Tuning a nanobody against a YraN family protein

A tryptophan on a beta strand is the landmark of this site on the YraN family protein from Changpingibacter yushuensis. A tyrosine follows it along the strand, and a helix bearing histidine, lysine and arginine lies nearby. All structures and outcomes here are computed, and none comes from an assay.

Target: MTSKLDHIPAFPVNGSTHEIGAWGESLACKHLEARGFLILDRNWRTRYGELDVVAWSEPDATLIAVEVKTRREGGQVPAVLAISRQKVSRLRSMLGQWLAVHEVRSSALRVDLVAVTVNDAAGWYLEHIEAIA

Starting nanobody: QVQLQESGGGLVQAGGSLRLSCAASGRTSSLYTMGWFRQAPGKEREFVTAIVFYLDMTNYADSVKGRFTISRDNAKNTAYLQMNSLKPEDTAVYYCAGSGKVAIGFPRVYEYWGQGTQVTVSS

A model of the two together, with the target as the first chain:
Amino acid sequence: MTSKLDHIPAFPVNGSTHEIGAWGESLACKHLEARGFLILDRNWRTRYGELDVVAWSEPDATLIAVEVKTRREGGQVPAVLAISRQKVSRLRSMLGQWLAVHEVRSSALRVDLVAVTVNDAAGWYLEHIEAIA
Amino acid sequence: QVQLQESGGGLVQAGGSLRLSCAASGRTSSLYTMGWFRQAPGKEREFVTAIVFYLDMTNYADSVKGRFTISRDNAKNTAYLQMNSLKPEDTAVYYCAGSGKVAIGFPRVYEYWGQGTQVTVSS
């Protein structure tokens, strides 16, 4: 076992909703780092909610709020359809607040979705939908 | 369009080893994941292992951990499955599969499949 990916946590087979969500967020962060993003913050809270991941794209100086959703296979709604327009708007607003508080200069703000789907056999797949707002 | 071609199957005595290869051709830039599934007669196709290219991530079914190793050639679009300490219950048709998604152990998201190669392990 010599892969760098040996550091990605194993799927928590009997995990609580919280443990599965935390695993999905860790997977999302590894995906983002492998795609060249810098992770600037995680689980940043305001009175309006929480930003799961705040990422930075260096080539285009873009600050990105990444919403992470981890769901079991067989749900009623695909993960990409589960995020409302109201939620997306709130995330963008919270990202603006994050920018102001942390004194970061960016050329653009963006909201992305990372959806992780898991099955009963500890299988999974990840979809990264860029620029949903 | 990606085409996958397996090779390296055959007959081997229990305790022996085989190495399978899967060469990918076509629009291989669209592949993020390659893996191996197997199907014994009368059974459902089951996940064996996969490698996610740009994460350098591997995963193994419990039944093969410690005995099987997946790898790929960095310069080629070829995945390899080294199978050691083979048992009669490893007898199956082994299928190479590929996906444009980052995926482990999720057969329906694999878009590309090889024709399969027979592995037979005799006692």
């Amino acid at each position: 076992m010599t892969s760098k990916l040996d550091h990605i946590p194993a799927f928590p087979v009997n995990g609580s909703t919280h443990e599965i969500g935390a695993w999905g967020e860790s997977l999302a962060c590894k995906h983002l780092e492998a795609r060249g993003f810098l992770i600037l913050d995680r689980n940043w809270r305001t009175r309006y909610g929480e930003l799961d991941v705040v990422a930075w794209s260096e080539p285009d100086a873009t600050l990105i709020a990444v919403e992470v959703k981890t769901r079991r296979e067989g749900g009623q709604v695909p993960a990409v359809l589960a995020i409302s327009r109201q939620k997306v708007s709130r995330l963008r607003s919270m990202l603006g607040q994050w920018l102001a508080v942390h004194e970061v200069r960016s050329s653009a703000l963006r909201v992305d979705l990372v959806a992780v789907t898991v099955n009963d056999a500890a299988g999974w797949y990840l979809e990264h939908i860029e620029a949903i707002a | 369009q990606v085409q996958l071609q397996e090779s390296g199957g055959g007959l081997v005595q229990a305790g022996g080893s085989l190495r399978l290869s899967c060469a990918a051709s076509g629009r291989t830039s669209s592949l993020y994941t390659m893996g191996w599934f197997r199907q014994a007669p009368g059974k459902e196709r089951e996940f064996v292992t996969a490698i996610v290219f740009y994460l350098d991530m591997t995963n193994y079914a419990d039944s093969v951990k410690g005995r099987f190793t997946i790898s790929r050639d960095n310069a080629k679009n070829t995945a390899y499955l080294q199978m050691n300490s083979l048992k009669p219950e490893d007898t199956a048709v082994y299928y190479c599969a590929g996906s444009g998604k980052v995926a482990i152990g999720f057969p329906r998201v694999y878009e590309y499949w090889g024709q399969g190669t027979q592995v037979t392990v005799s006692s």

Numbering runs sequentially along each chain, without an antibody scheme. The nanobody's CDR3 pairs backbone to backbone with the target strand, V102 with L126 and I104 with W124, while its F106 rests against target W124, Y125 and their neighbours. In CDR2, Y54 and L55 meet the helix, and M57 touches target I8 and W124. Every mutation is in the nanobody and is made on the baseline, the best design so far.

Trial 1, A103W/F106T, ranks far lower than the start. Originally A103 lies against target Y125, and F106 spans target E73, T117, V118, N119, W124 and Y125. The mutant has no reliable docking arrangement. Tryptophan may crowd the strand, or threonine may be too small to replace the ring, but the two effects cannot be separated.

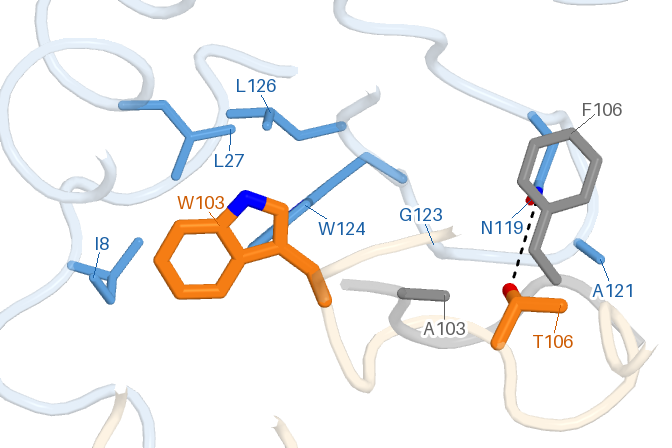
A103W/F106T near target N119, W124 and L126, with old side chains gray, new ones orange and target residues blue. In every panel, a dashed line is a polar contact in that particular model; the description keeps to bonds found in a majority of the models.

Trial 2, G105R, ranks about level with the baseline and is not kept. Arginine preserves glycine's backbone hydrogen bond to target N119 and adds contact with A122. There seems to be room for a side chain here, though this one earns nothing.

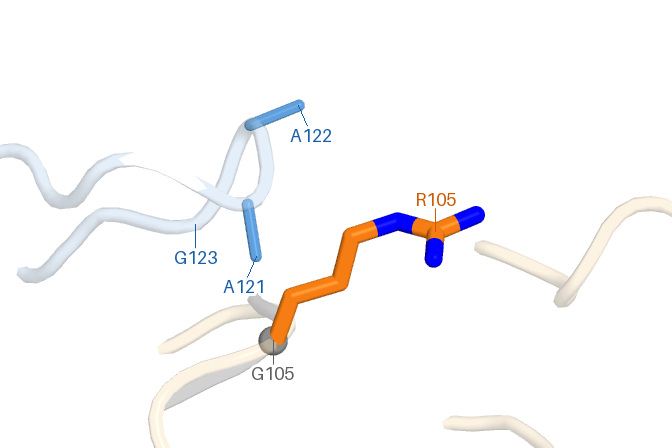
G105R beside target A121, A122 and G123.

Trial 3, Y54E, is predicted to bind better and becomes the baseline. Like tyrosine, glutamate hydrogen-bonds to target H31 and lies against H31 and A34, although contact with R35 drops out in this model. An acid plausibly suits a helix carrying K30 and R35, but no salt bridge appears, so that is an inference.

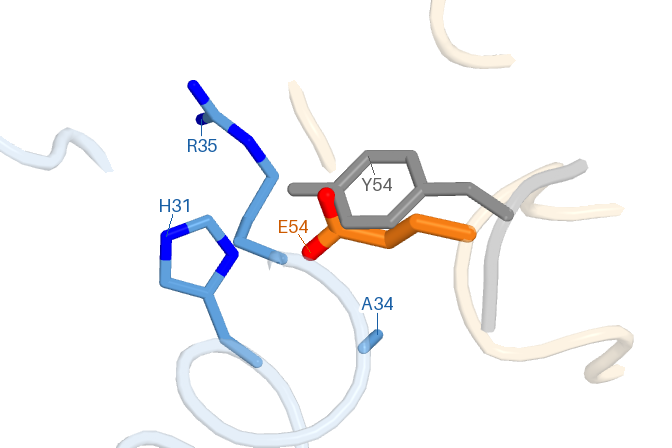
Y54E with target H31, A34 and R35.

Trial 4, L55M/T58A/G105T, underperforms badly in silico. In the baseline, L55 touches target I8 and K30, T58 grazes L5, and the G105 backbone bonds to N119. No dependable complex is modelled afterwards, so the contacts cannot say which mutation is responsible.

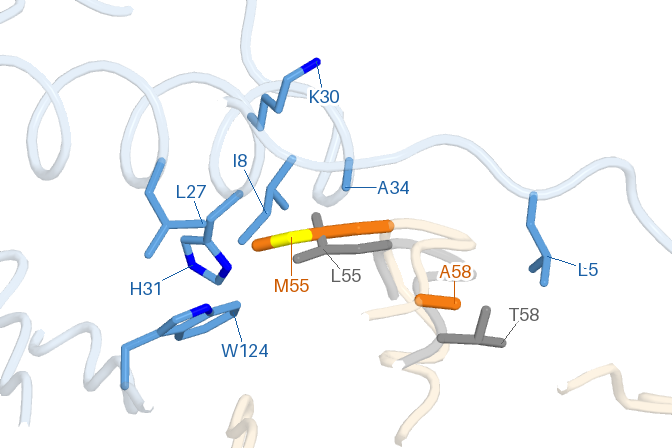
L55M and T58A near target L5, I8, K30 and W124.

With trial 5, V102L/A103V, the design ranks far higher, and both mutations are carried forward. Leucine keeps the backbone bond to target L126 and the contact with W124, and now reaches H31. Valine takes over alanine's place against Y125. Elsewhere, nanobody Y32 meets target R35 and F106 meets G123, while K101 loses its salt bridge to target E127. Slightly larger aliphatic groups probably fill the space along the strand better, though the credit belongs to the pair.

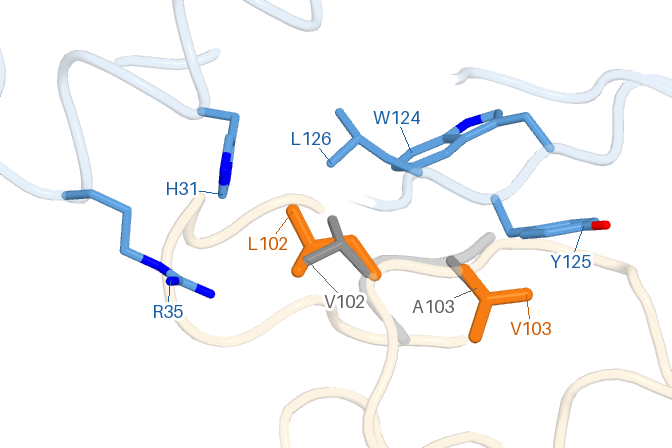
V102L/A103V with target H31, W124, Y125 and L126.

Trial 6, L55W/S99A/I104T, outperforms that design in silico and replaces it. Where leucine touched only target K30, tryptophan spreads over I8, L27, K30, H31 and W124 and hydrogen-bonds to the K30 backbone. Threonine retains the pairing and packing with W124 and adds a hydrogen bond to its backbone. Position 99 has no lasting target contact either way. Nanobody L102 gives up its packing on H31 and W124, and Y32 leaves R35. The broad indole and the new hydroxyl are both plausible contributors.

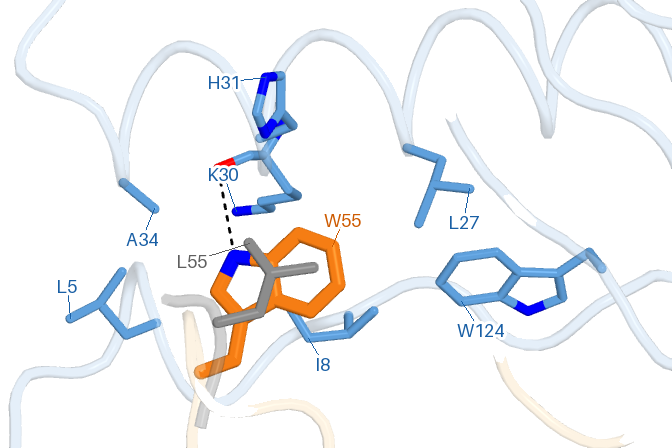
L55W among target I8, L27, K30, H31 and W124.

Trial 7, T104M, is predicted to bind worse, so threonine stays. Methionine still pairs with and lies against target W124, but has no hydroxyl for the extra hydrogen bond. Nanobody R108 gains some packing on target E73. This single change suggests that the small polar side chain is useful at 104.

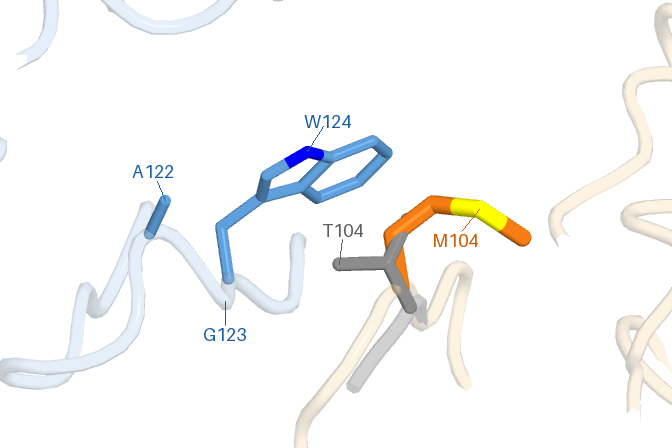
T104M beside target A122, G123 and W124.

Trial 8, L102M/P107L/R108Y, ranks far lower. The nanobody shifts on the target, and position 102 loses its backbone bond to L126. Position 107 goes from brushing target N119 to contacting I129, while 108 trades its salt bridge with E73 for a faint touch on I83. Nanobody E54 and W55 lose contacts too. Removing a charge and a loop-stiffening proline together may unsettle CDR3.

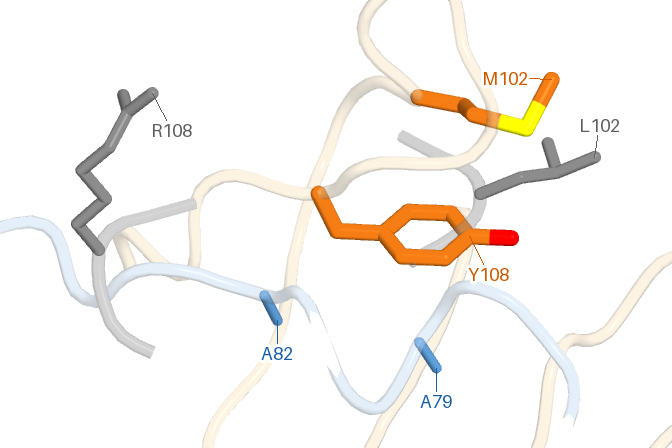
L102M and R108Y near target A79 and A82, with the old binder laid onto the new pose.

In trial 9, E54Y/W55L/K101L, the design underperforms in silico. Tyrosine still hydrogen-bonds to target H31, but leucine at 55 retains only K30 from tryptophan's wide footprint. At 101, lysine's packing on target Y125 and E127 dwindles to leucine grazing Y125 and L126. Nanobody L102 regains H31 and W124, while M57 loses W124. The result fits the earlier gains in CDR2, without isolating any position.

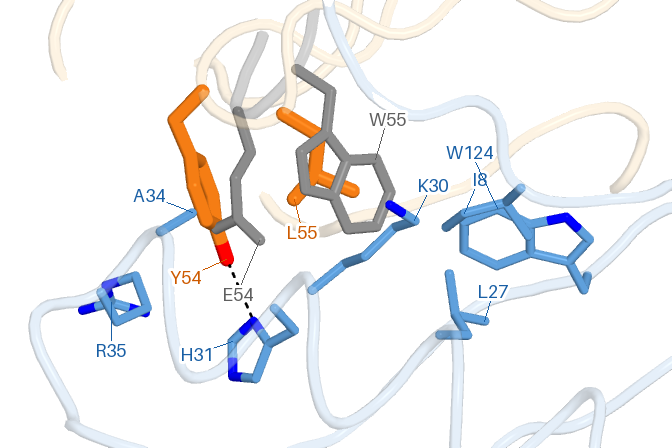
E54Y and W55L with target I8, K30, H31, R35 and W124.

Trial 10, W55Y/L102Y, is predicted to bind much worse. Y55 hydrogen-bonds to target H31 and touches A34 and W124, but misses I8, L27 and K30. Y102 keeps the bond to L126 and also presses on H31 and L126. Nanobody E54 loses its hold on H31 and A34, suggesting that the two new rings displace it.

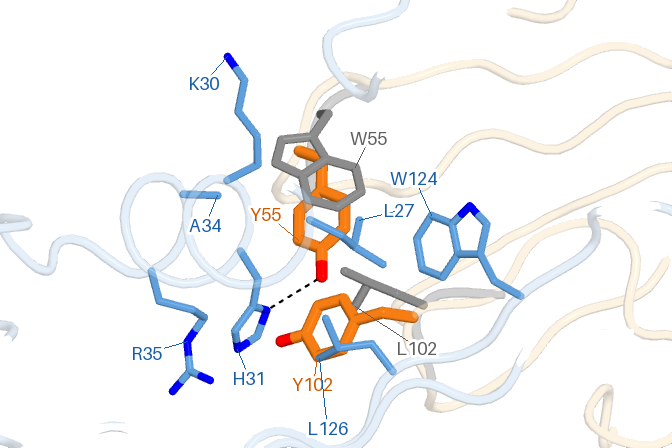
W55Y/L102Y around target K30, H31, W124 and L126.

Trial 11, F106L/R108S, falls far below the baseline in the ranking. Leucine keeps much of phenylalanine's patch and adds target G123, but no longer reaches T117 or V118. Serine hardly meets target E73, where arginine made a salt bridge. Nanobody W55 also loses its bond to K30. Shorter reach, lost charge or both could be the cause.

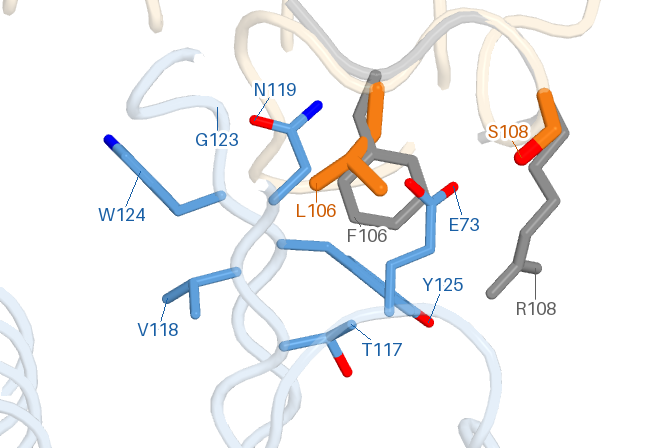
F106L/R108S with target E73, T117, V118 and Y125.

Trial 12, E54S/T104I, underperforms heavily in silico. Serine only skims target A34, giving up glutamate's hydrogen bond to H31 and its packing on the helix. Isoleucine keeps the strand pairing but, like methionine, lacks threonine's extra bond to W124. Nanobody W55 also slips off I8, L27 and the K30 backbone, so both loops lose polar anchors.

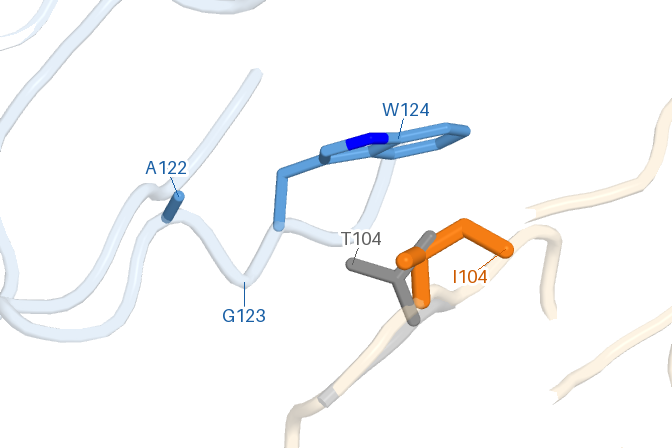
T104I next to target A122, G123 and W124.

Trial 13, L102F, is predicted to bind far worse. The backbone bond to target L126 survives, and the ring adds packing on H31 and L126. However, nanobody E54 stops packing on H31 and W55 loses its bond to K30. As with tyrosine here, an aromatic ring seems to crowd CDR2's place on the helix, so added contact need not help.

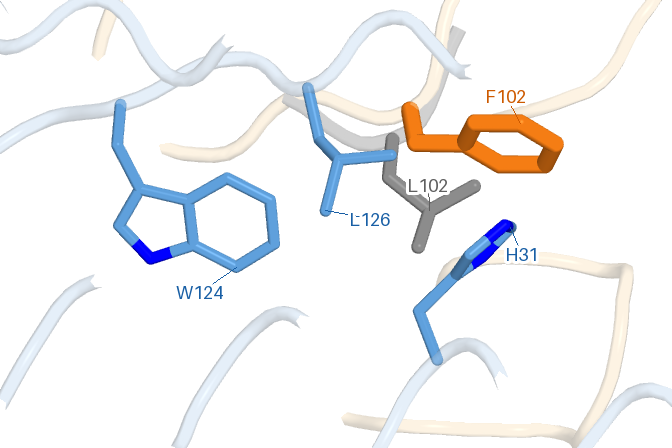
L102F among target H31, W124 and L126.

For trial 14, E54Y/K101G/V103A, the design ranks much lower. The baseline residues contact target H31, A34 and R35 from position 54, Y125 and E127 from 101, and Y125 from 103. The mutant yields no trustworthy pose. Y54 and A103 both docked in the starting design, which casts suspicion on the flexible glycine or on the combination.

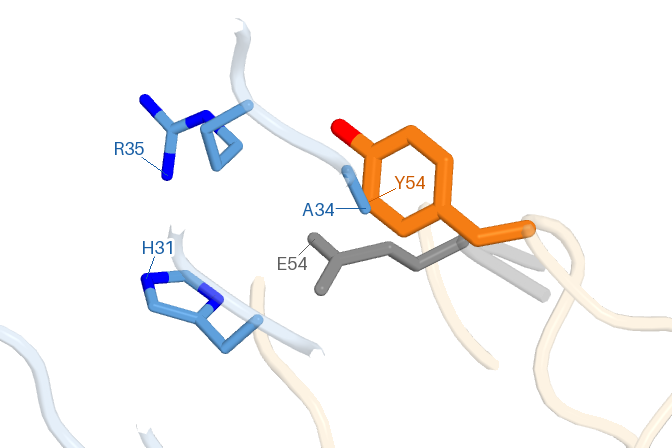
E54Y facing target H31, A34 and R35.

Trial 15, V109L, ranks far lower. Both residues lie against target Y125, so the local contact does not explain the drop. Farther away, nanobody E54 loses packing on H31 and W55 loses I8 and its K30 bond, despite new contacts from V52, W55 and N59. The longer side chain may nudge the whole nanobody.

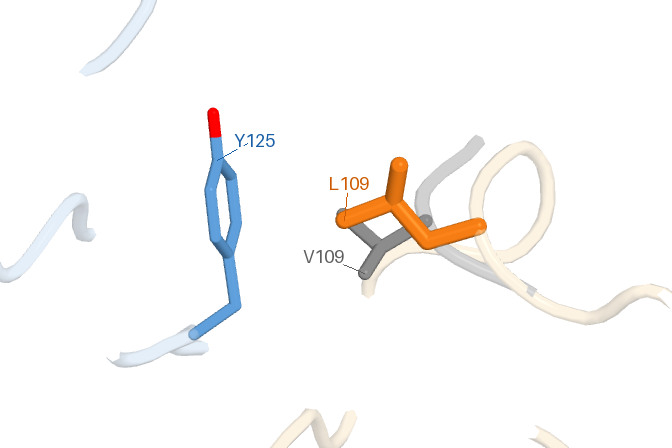
V109L against target Y125.

Trial 16, G105A/F106Y/V109P, is predicted to bind much worse. Position 105 loses its backbone bond to target N119. Tyrosine at 106 gains a hydrogen bond to E73 but leaves T117, V118 and W124, while proline still touches Y125. Nanobody W55 loses L27 and its K30 bond, though Y32 and M57 find new contacts. Since arginine was tolerated at 105, simply adding a side chain there is an unlikely explanation.

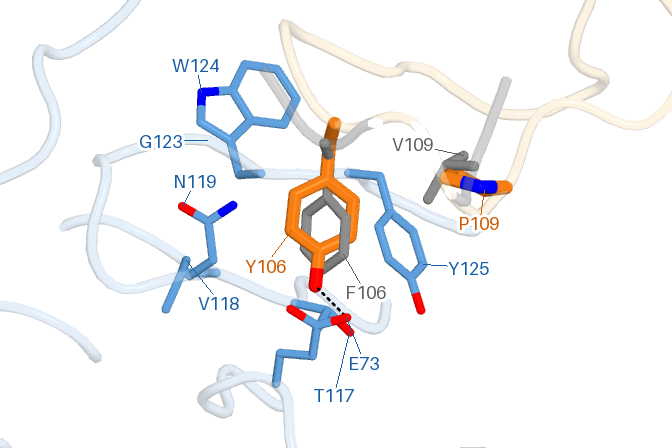
F106Y and V109P with target E73, T117, V118, W124 and Y125.

The best design is the one from trial 6, carrying Y54E/L55W/S99A/V102L/A103V/I104T. It is predicted to bind far better than the start, with a confidently modelled interface.

Final nanobody: QVQLQESGGGLVQAGGSLRLSCAASGRTSSLYTMGWFRQAPGKEREFVTAIVFEWDMTNYADSVKGRFTISRDNAKNTAYLQMNSLKPEDTAVYYCAGAGKLVTGFPRVYEYWGQGTQVTVSS

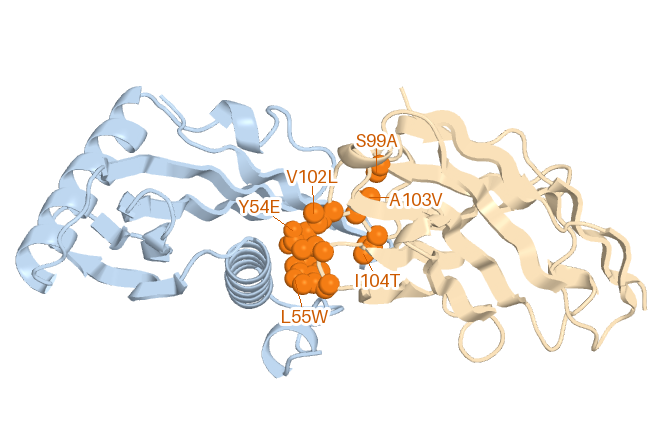
The final complex, target pale blue and nanobody pale orange, with side chains that differ from the start as orange spheres.

For this target, the predictions favor a binder that pairs with the strand at W124 and L126 while holding the neighbouring helix. Along the strand, they favor medium aliphatic side chains at nanobody 102 and 103, threonine at 104 for its extra hydrogen bond, and valine at 109 against target Y125. At the helix, they favor glutamate at 54 for target H31 and tryptophan at 55, bridging target I8, L27, K30 and W124. Nanobody F106 on the strand, R108 at target E73 and K101 beside E127 look worth keeping, although none was changed alone.

The models argue against aromatic rings at 102, hydrophobic replacements for T104 and leucine at 109. Be wary of any change that loosens E54 or W55 from the helix, since W55's bond to the target K30 backbone is missing from many of the lowest-ranking designs.